# Reshaping a minibinder against a Streptomyces deazaflavin-dependent nitroreductase

Target nitroreductase: MAGVLRRDLLLTTRGRKSGLLRRAALAYVRDEDAYVLTASNAGADRHPVWYLNMLATPEVTLQVGAATFPATARPATEAESARLWPEVVAAMPSYAAYRTATTREIPLVLVTPTGRAS

Starting 68-residue minibinder: MTIEELKAKFPNVDIHIFKYDNSNRYDVAAWMKDKHGDPVGYVVDGLKLTIEEMEQALDDFYKEVKEQ

The site on the target was largely made of loops, including Ser40 to Arg46 and the N-terminal stretch around Arg6. It also took in a basic segment from Gly15 to Arg22 and a helical patch around Ser94, Tyr95 and Tyr98.

Every structure here was predicted, and the outcomes reflect computed assessments of those interfaces rather than measurements. Each mutant was compared with its parent, the best design up to that point, and all swaps were in the binder.

## 1. Val28 to Asn, Gly46 to Asn

Val28, in the second strand, grazed target Ala42, while the backbone of loop residue Gly46 hydrogen-bonded to target Tyr98. The mutant ranked far worse. No reliable binding position emerged, so the loss could not be traced to either swap.

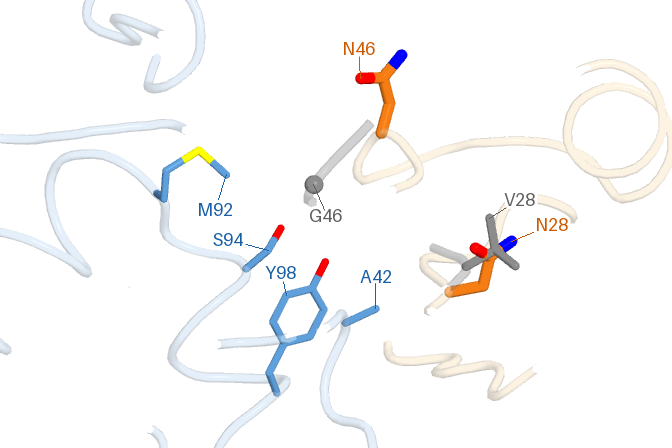
Gly46 to Asn and Val28 to Asn, overlaid on the parent's pose near target Ala42 and Tyr98, with old side chains gray, new ones orange and target residues blue. In every panel, a dashed line is a polar contact in that particular model; some don't hold up in repeat predictions, and the text doesn't count them.

## 2. Asp38 to Arg, Asp45 to Lys

Third-strand Asp38 formed a salt bridge with target Arg22 and hydrogen bonds along Arg16 to Ser18. Loop residue Asp45 hydrogen-bonded to target Arg6, Ser40 and Ala42. Predicted binding was much weaker, with no dependable complex. Reversing two negative charges near target arginines probably introduced repulsion.

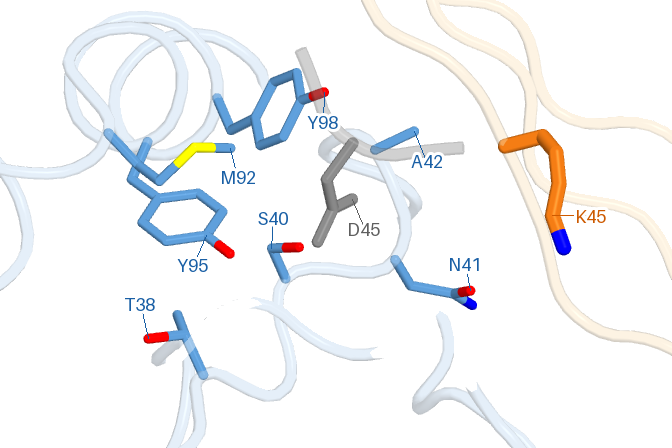
Asp45 to Lys, overlaid on the parent's pose near target Ser40, Ala42 and Tyr95.

## 3. Asp14 to Trp, Asp38 to His

First-strand Asp14 paired with target Arg46, as Asp38 did with target Arg22. This mutant came out far behind in the prediction and could not be placed reliably. Removing the acidic partners of both salt bridges was a plausible cause.

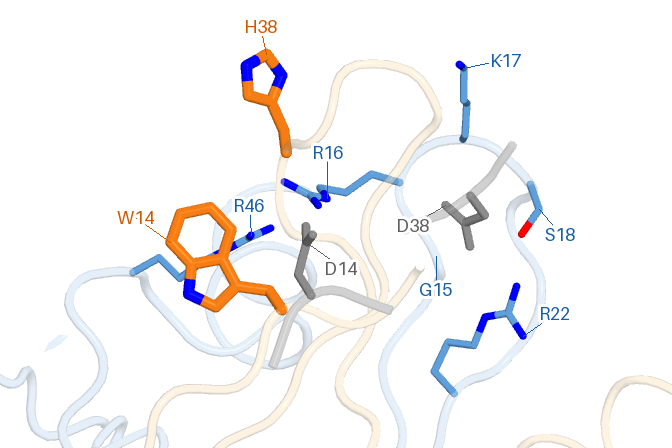
Asp38 to His and Asp14 to Trp, overlaid on the parent's pose near target Arg22 and Arg46.

## 4. His16 to Gln

His16, in the first strand, lay along target Ala42 to Ala44 and hydrogen-bonded to the backbone of both alanines. This single swap ranked far worse, leaving the binding mode uncertain. Glutamine can also form hydrogen bonds, but its flexible chain may have fitted this loop poorly.

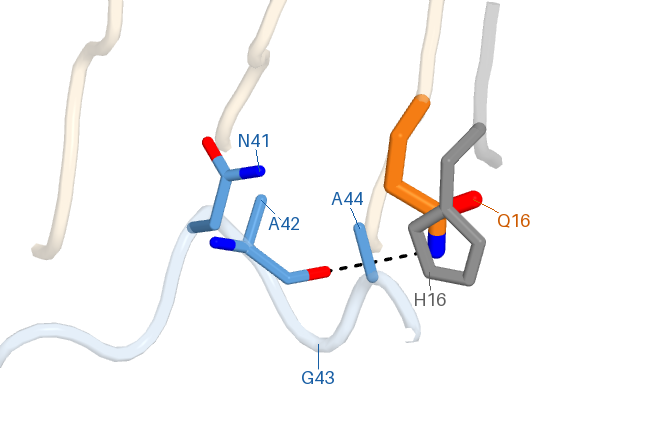
His16 to Gln beside target Ala42, Gly43 and Ala44.

## 5. His36 to Tyr, Tyr42 to Phe

Loop residue His36 brushed target Ser18 and Leu20, whereas third-strand Tyr42 had no lasting target contact. The mutant was predicted to bind more tightly and became the parent.

Tyr36 rested against Ser18 and Leu20, Phe42 stayed off the interface, and binder Val43 gained contact with target Ala42. The larger ring at 36 may have covered the leucine better, though neither swap was tested alone.

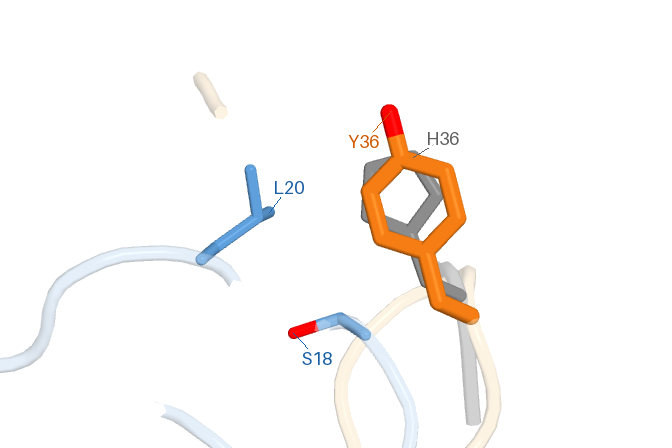
His36 to Tyr beside target Ser18 and Leu20.

## 6. Tyr20 to Phe, Gly46 to Asn

Loop residue Tyr20 hydrogen-bonded to target Ser94, and the Gly46 backbone to target Tyr98. The pair ranked worse.

Phe20 touched Ser94 without a hydrogen bond. Asn46 kept the backbone bond, reached target Met92 and bonded to Ser94. These additions perhaps failed to repay the loss of the tyrosine hydroxyl or of glycine's backbone freedom.

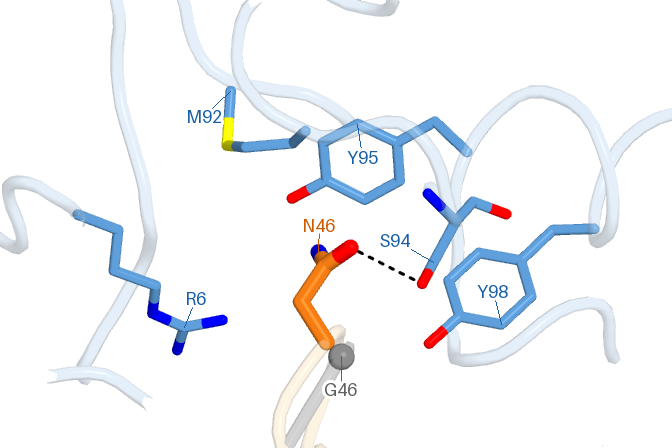
Gly46 to Asn beside target Met92, Ser94 and Tyr98.

## 7. Asp27 to Tyr, Trp31 to Tyr

On the second strand, Asp27 hydrogen-bonded to target Tyr98, and Trp31 leaned on target Ala44 and Arg46. Predicted binding was far weaker, and no clear arrangement emerged. Tyrosine may have been too bulky at 27, or too narrow to replace the indole at 31.

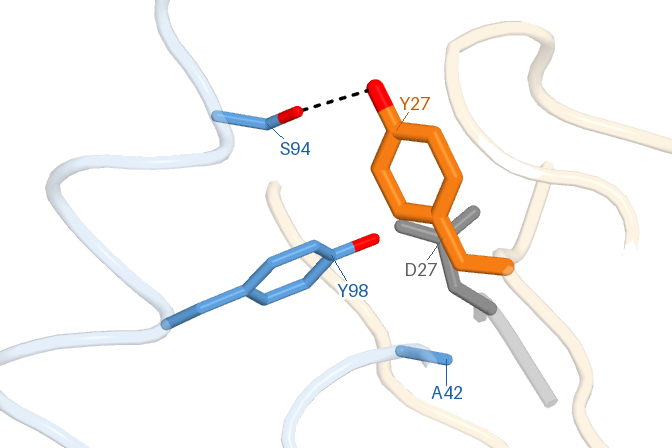
Asp27 to Tyr near target Ser94 and Tyr98.

## 8. His16 to Ser, Met32 to Tyr

His16 held the backbone of target Ala42 and Ala44, while second-strand Met32 made no persistent target contact. The mutant ranked far below its parent.

Ser16 only skimmed Ala44, and binder Asp38 traded a backbone hydrogen bond from target Arg16 to Ser18. Either the lost histidine contacts or a disturbance of the binder by Tyr32 could have contributed.

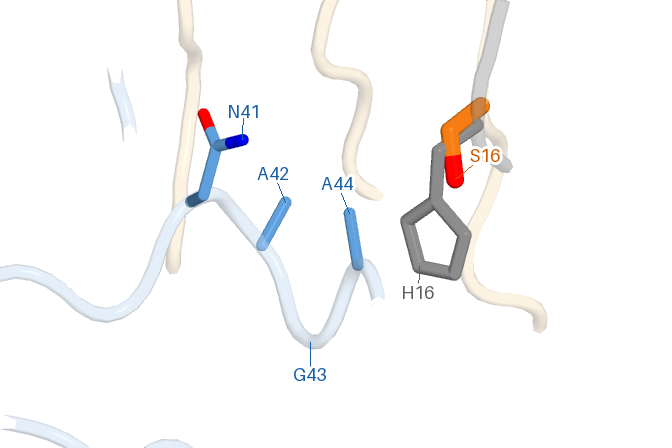
His16 to Ser beside target Ala42 and Ala44.

## 9. Ala29 to Gln, Asp45 to Trp

Second-strand Ala29 sat against target Asn41, and Asp45 nestled by target Ser40, Tyr95 and Tyr98. The prediction put this mutant far behind, without a trustworthy placement. Both replacements were larger, suggesting crowding, and tryptophan could not reproduce the carboxylate's hydrogen bonds.

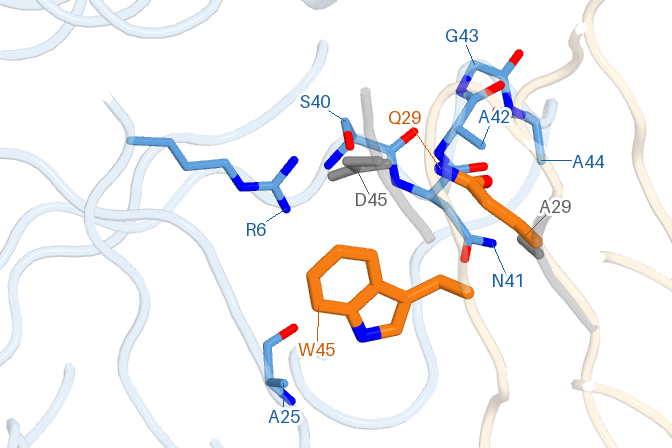
Asp45 to Trp and Ala29 to Gln, overlaid on the parent's pose near target Ser40 and Asn41.

## 10. His16 to Ile, Tyr20 to Gln

His16 bonded to the target backbone at Ala42 and Ala44, and Tyr20 to target Ser94. The mutant was predicted to bind much more weakly. Its contacts were unresolved, but branched isoleucine may have suited the exposed backbone poorly, and glutamine may have missed Ser94.

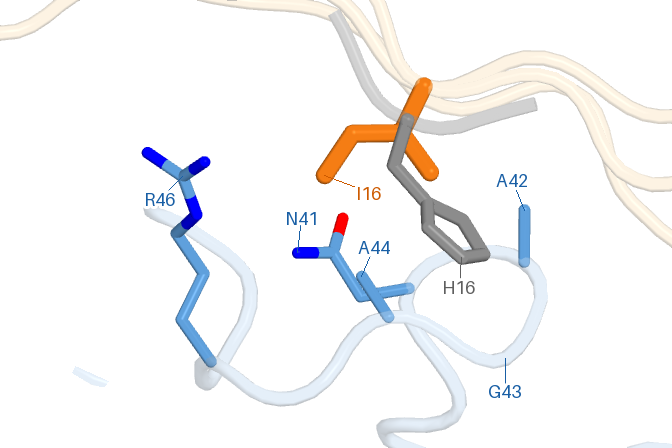
His16 to Ile near target Ala42, Ala44 and Arg46.

## 11. Tyr36 to Arg, Gly37 to Tyr

Tyr36 covered target Ser18 and Leu20, and third-strand Gly37 lightly touched target Lys17. This combination ranked far worse and gave no convincing complex. Arginine brought positive charge toward an already basic segment, which may have hurt, as could bulk in place of glycine.

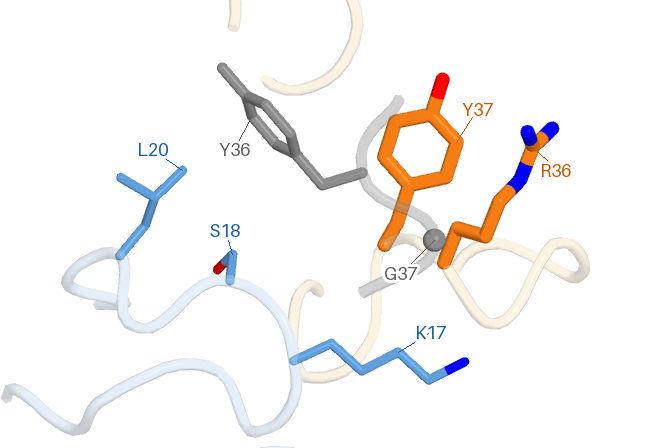
Tyr36 to Arg and Gly37 to Tyr, overlaid on the parent's pose near target Lys17, Ser18 and Leu20.

## 12. Gly37 to Gln, Asp45 to His

Gly37 sat at the edge of target Lys17, while Asp45 bonded to target Arg6, Ser40 and Ala42. Predicted binding was much weaker, with the binder's position unsettled. Histidine was probably a poor substitute for the compact acid, although the glycine swap could also have mattered.

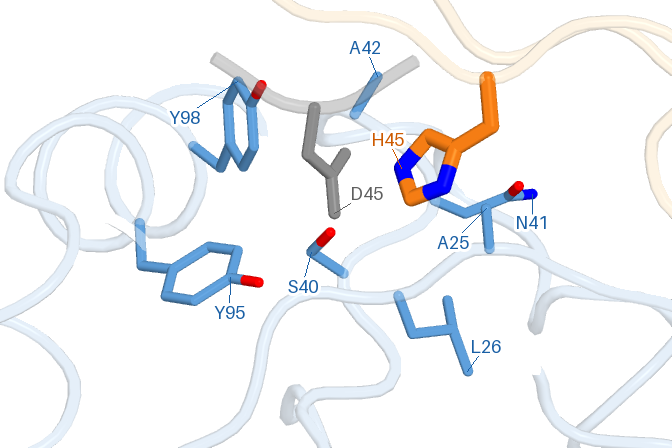
Asp45 to His, overlaid on the parent's pose near target Ser40, Tyr95 and Tyr98.

## 13. Val43 to Ser

Val43, in the third strand, rested on target Asn41 and Ala42. Serine came out ahead in the prediction and was carried forward.

Ser43 kept only the Asn41 contact, so the contacts alone did not explain the gain. A smaller, polar side chain may have sat more comfortably beside the asparagine.

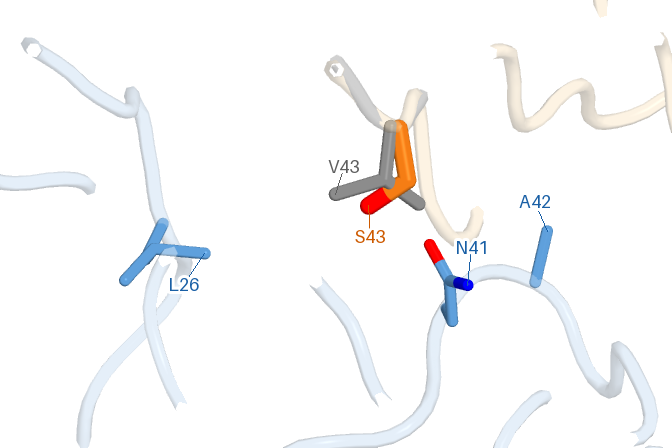
Val43 to Ser near target Asn41 and Ala42.

## 14. Asp34 to Tyr, Tyr36 to Ile

Second-strand Asp34 formed a salt bridge with target Arg22, and Tyr36 lay on target Leu20. The mutant ranked far worse, with no well-defined interface. Losing the charge pair, the flat ring at 36, or both could account for that.

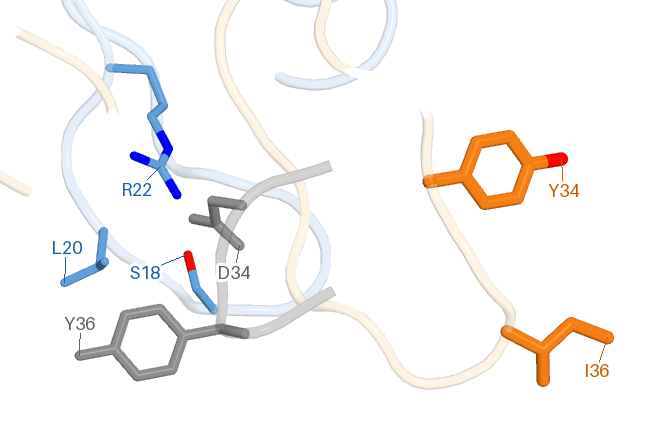
Asp34 to Tyr and Tyr36 to Ile, overlaid on the parent's pose near target Leu20 and Arg22.

## 15. Ser43 to Asn

Ser43 touched target Asn41. With asparagine there, predicted binding was weaker, although the contact remained. Since serine outranked both valine and asparagine, small size probably mattered more than polarity alone.

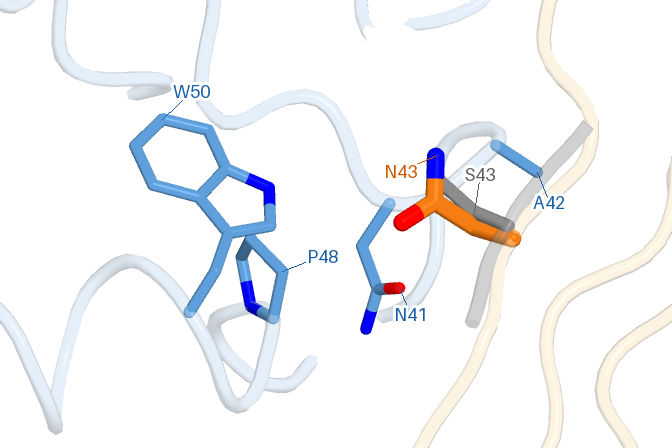
Ser43 to Asn near target Asn41, Pro48 and Trp50.

## 16. Tyr20 to Phe, Asp38 to Ser

Tyr20 bonded to target Ser94, while Asp38 engaged target Gly15 to Ser18 and Arg22. The pair came out far behind in the prediction.

Phe20 still touched Ser94, but Ser38 merely grazed Lys17 and Ser18, without the salt bridge or hydrogen bonds. Losing that network was a likely cost, though it could not be separated from losing the Tyr20 hydroxyl.

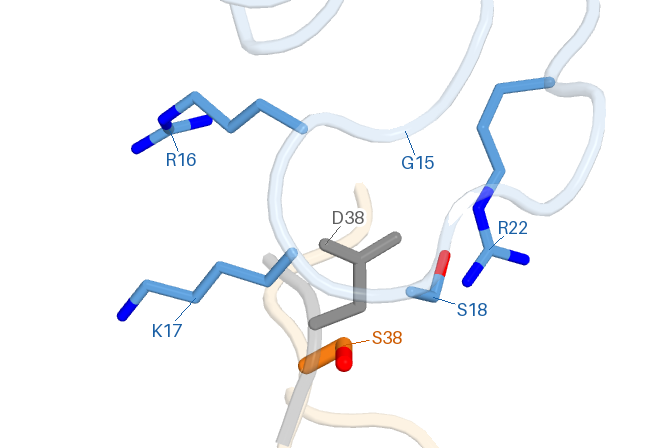
Asp38 to Ser beside target Lys17, Ser18 and Arg22.

## 17. His16 to Ser, Pro39 to Thr

His16 bonded to the backbone of target Ala42 and Ala44, and third-strand Pro39 lay against target Val49. This mutant ranked better and became the parent.

Ser16 rested on Ala44, and Thr39 brushed target Arg16, Arg46 and Val49. Binder Tyr36 regained contact with target Ser18, and binder Asp38 added a bond to that residue's backbone. Replacing proline may have let the strand settle. Ser16 had also appeared in mutant 8, on an earlier parent, so its companions evidently mattered.

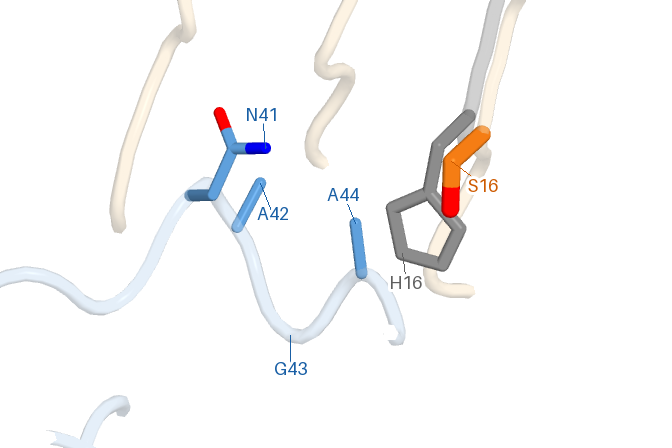
His16 to Ser near target Asn41 to Ala44.

## 18. Ala29 to His, Val40 to Tyr

Ala29 met target Asn41, and third-strand Val40 lay against target Arg22. The mutant was predicted to bind far more weakly and lacked a reliable placement. The rings may have overfilled spaces suited to small side chains.

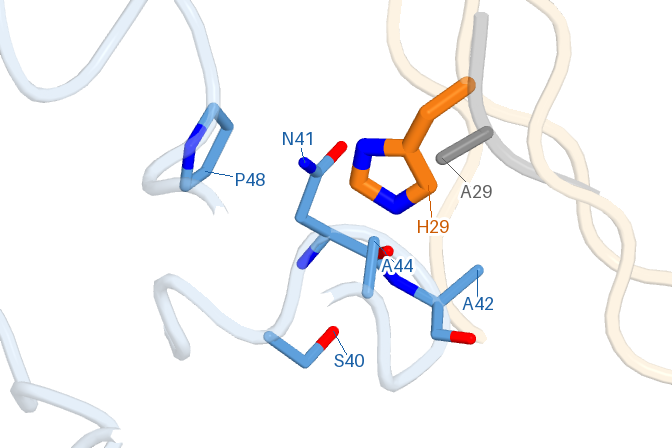
Ala29 to His near target Asn41, Ala42 and Ala44.

## 19. Val28 to Phe, Gly46 to Ile

Val28 made glancing contact with target Ala42, and the Gly46 backbone bonded to target Tyr98. The mutant ranked far worse, and its interface could not be established. Isoleucine may have strained the binder's loop, or phenylalanine may have disrupted its packing.

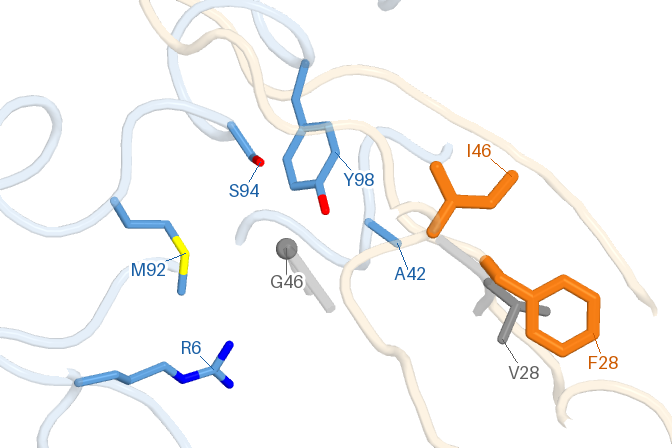
Gly46 to Ile and Val28 to Phe, overlaid on the parent's pose near target Ala42 and Tyr98.

## What this target wants from a binder

Mutant 17 was the best overall, ranking far better than the start with a confidently predicted interface. It carried His16 to Ser, His36 to Tyr, Pro39 to Thr, Tyr42 to Phe and Val43 to Ser.

Final binder: MTIEELKAKFPNVDISIFKYDNSNRYDVAAWMKDKYGDTVGFSVDGLKLTIEEMEQALDDFYKEVKEQ

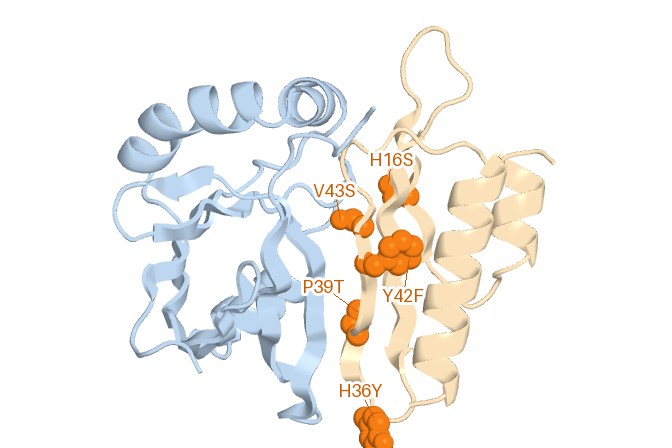
The final complex, with the target pale blue, the binder pale orange and side chains that differ from the start as orange spheres.

The predictions favored aspartates at the binder's polar anchors: Asp38 for target Arg16 to Ser18 and Arg22, Asp34 also for Arg22, Asp45 for Ser40 and Ala42, and Asp27 for Tyr98. Binder aromatics surrounded them, with Phe18 and Tyr20 on the target's helical patch, Trp31 on target Ala44 and Arg46, and Tyr36 on target Ser18 and Leu20.

Small binder residues were favored at close approaches: Ala29 and Ser43 by target Asn41, Val40 by target Arg22, and Gly46 by target Tyr98. Position 16 suited histidine, or serine when accompanied by Thr39 and Ser43.

The predictions disfavored replacing the acids, adding positive charge near the target's basic residues, and enlarging the small positions. Most of this evidence came from paired swaps, and only the preferences for serine at 43 and for histidine over glutamine at 16 were isolated.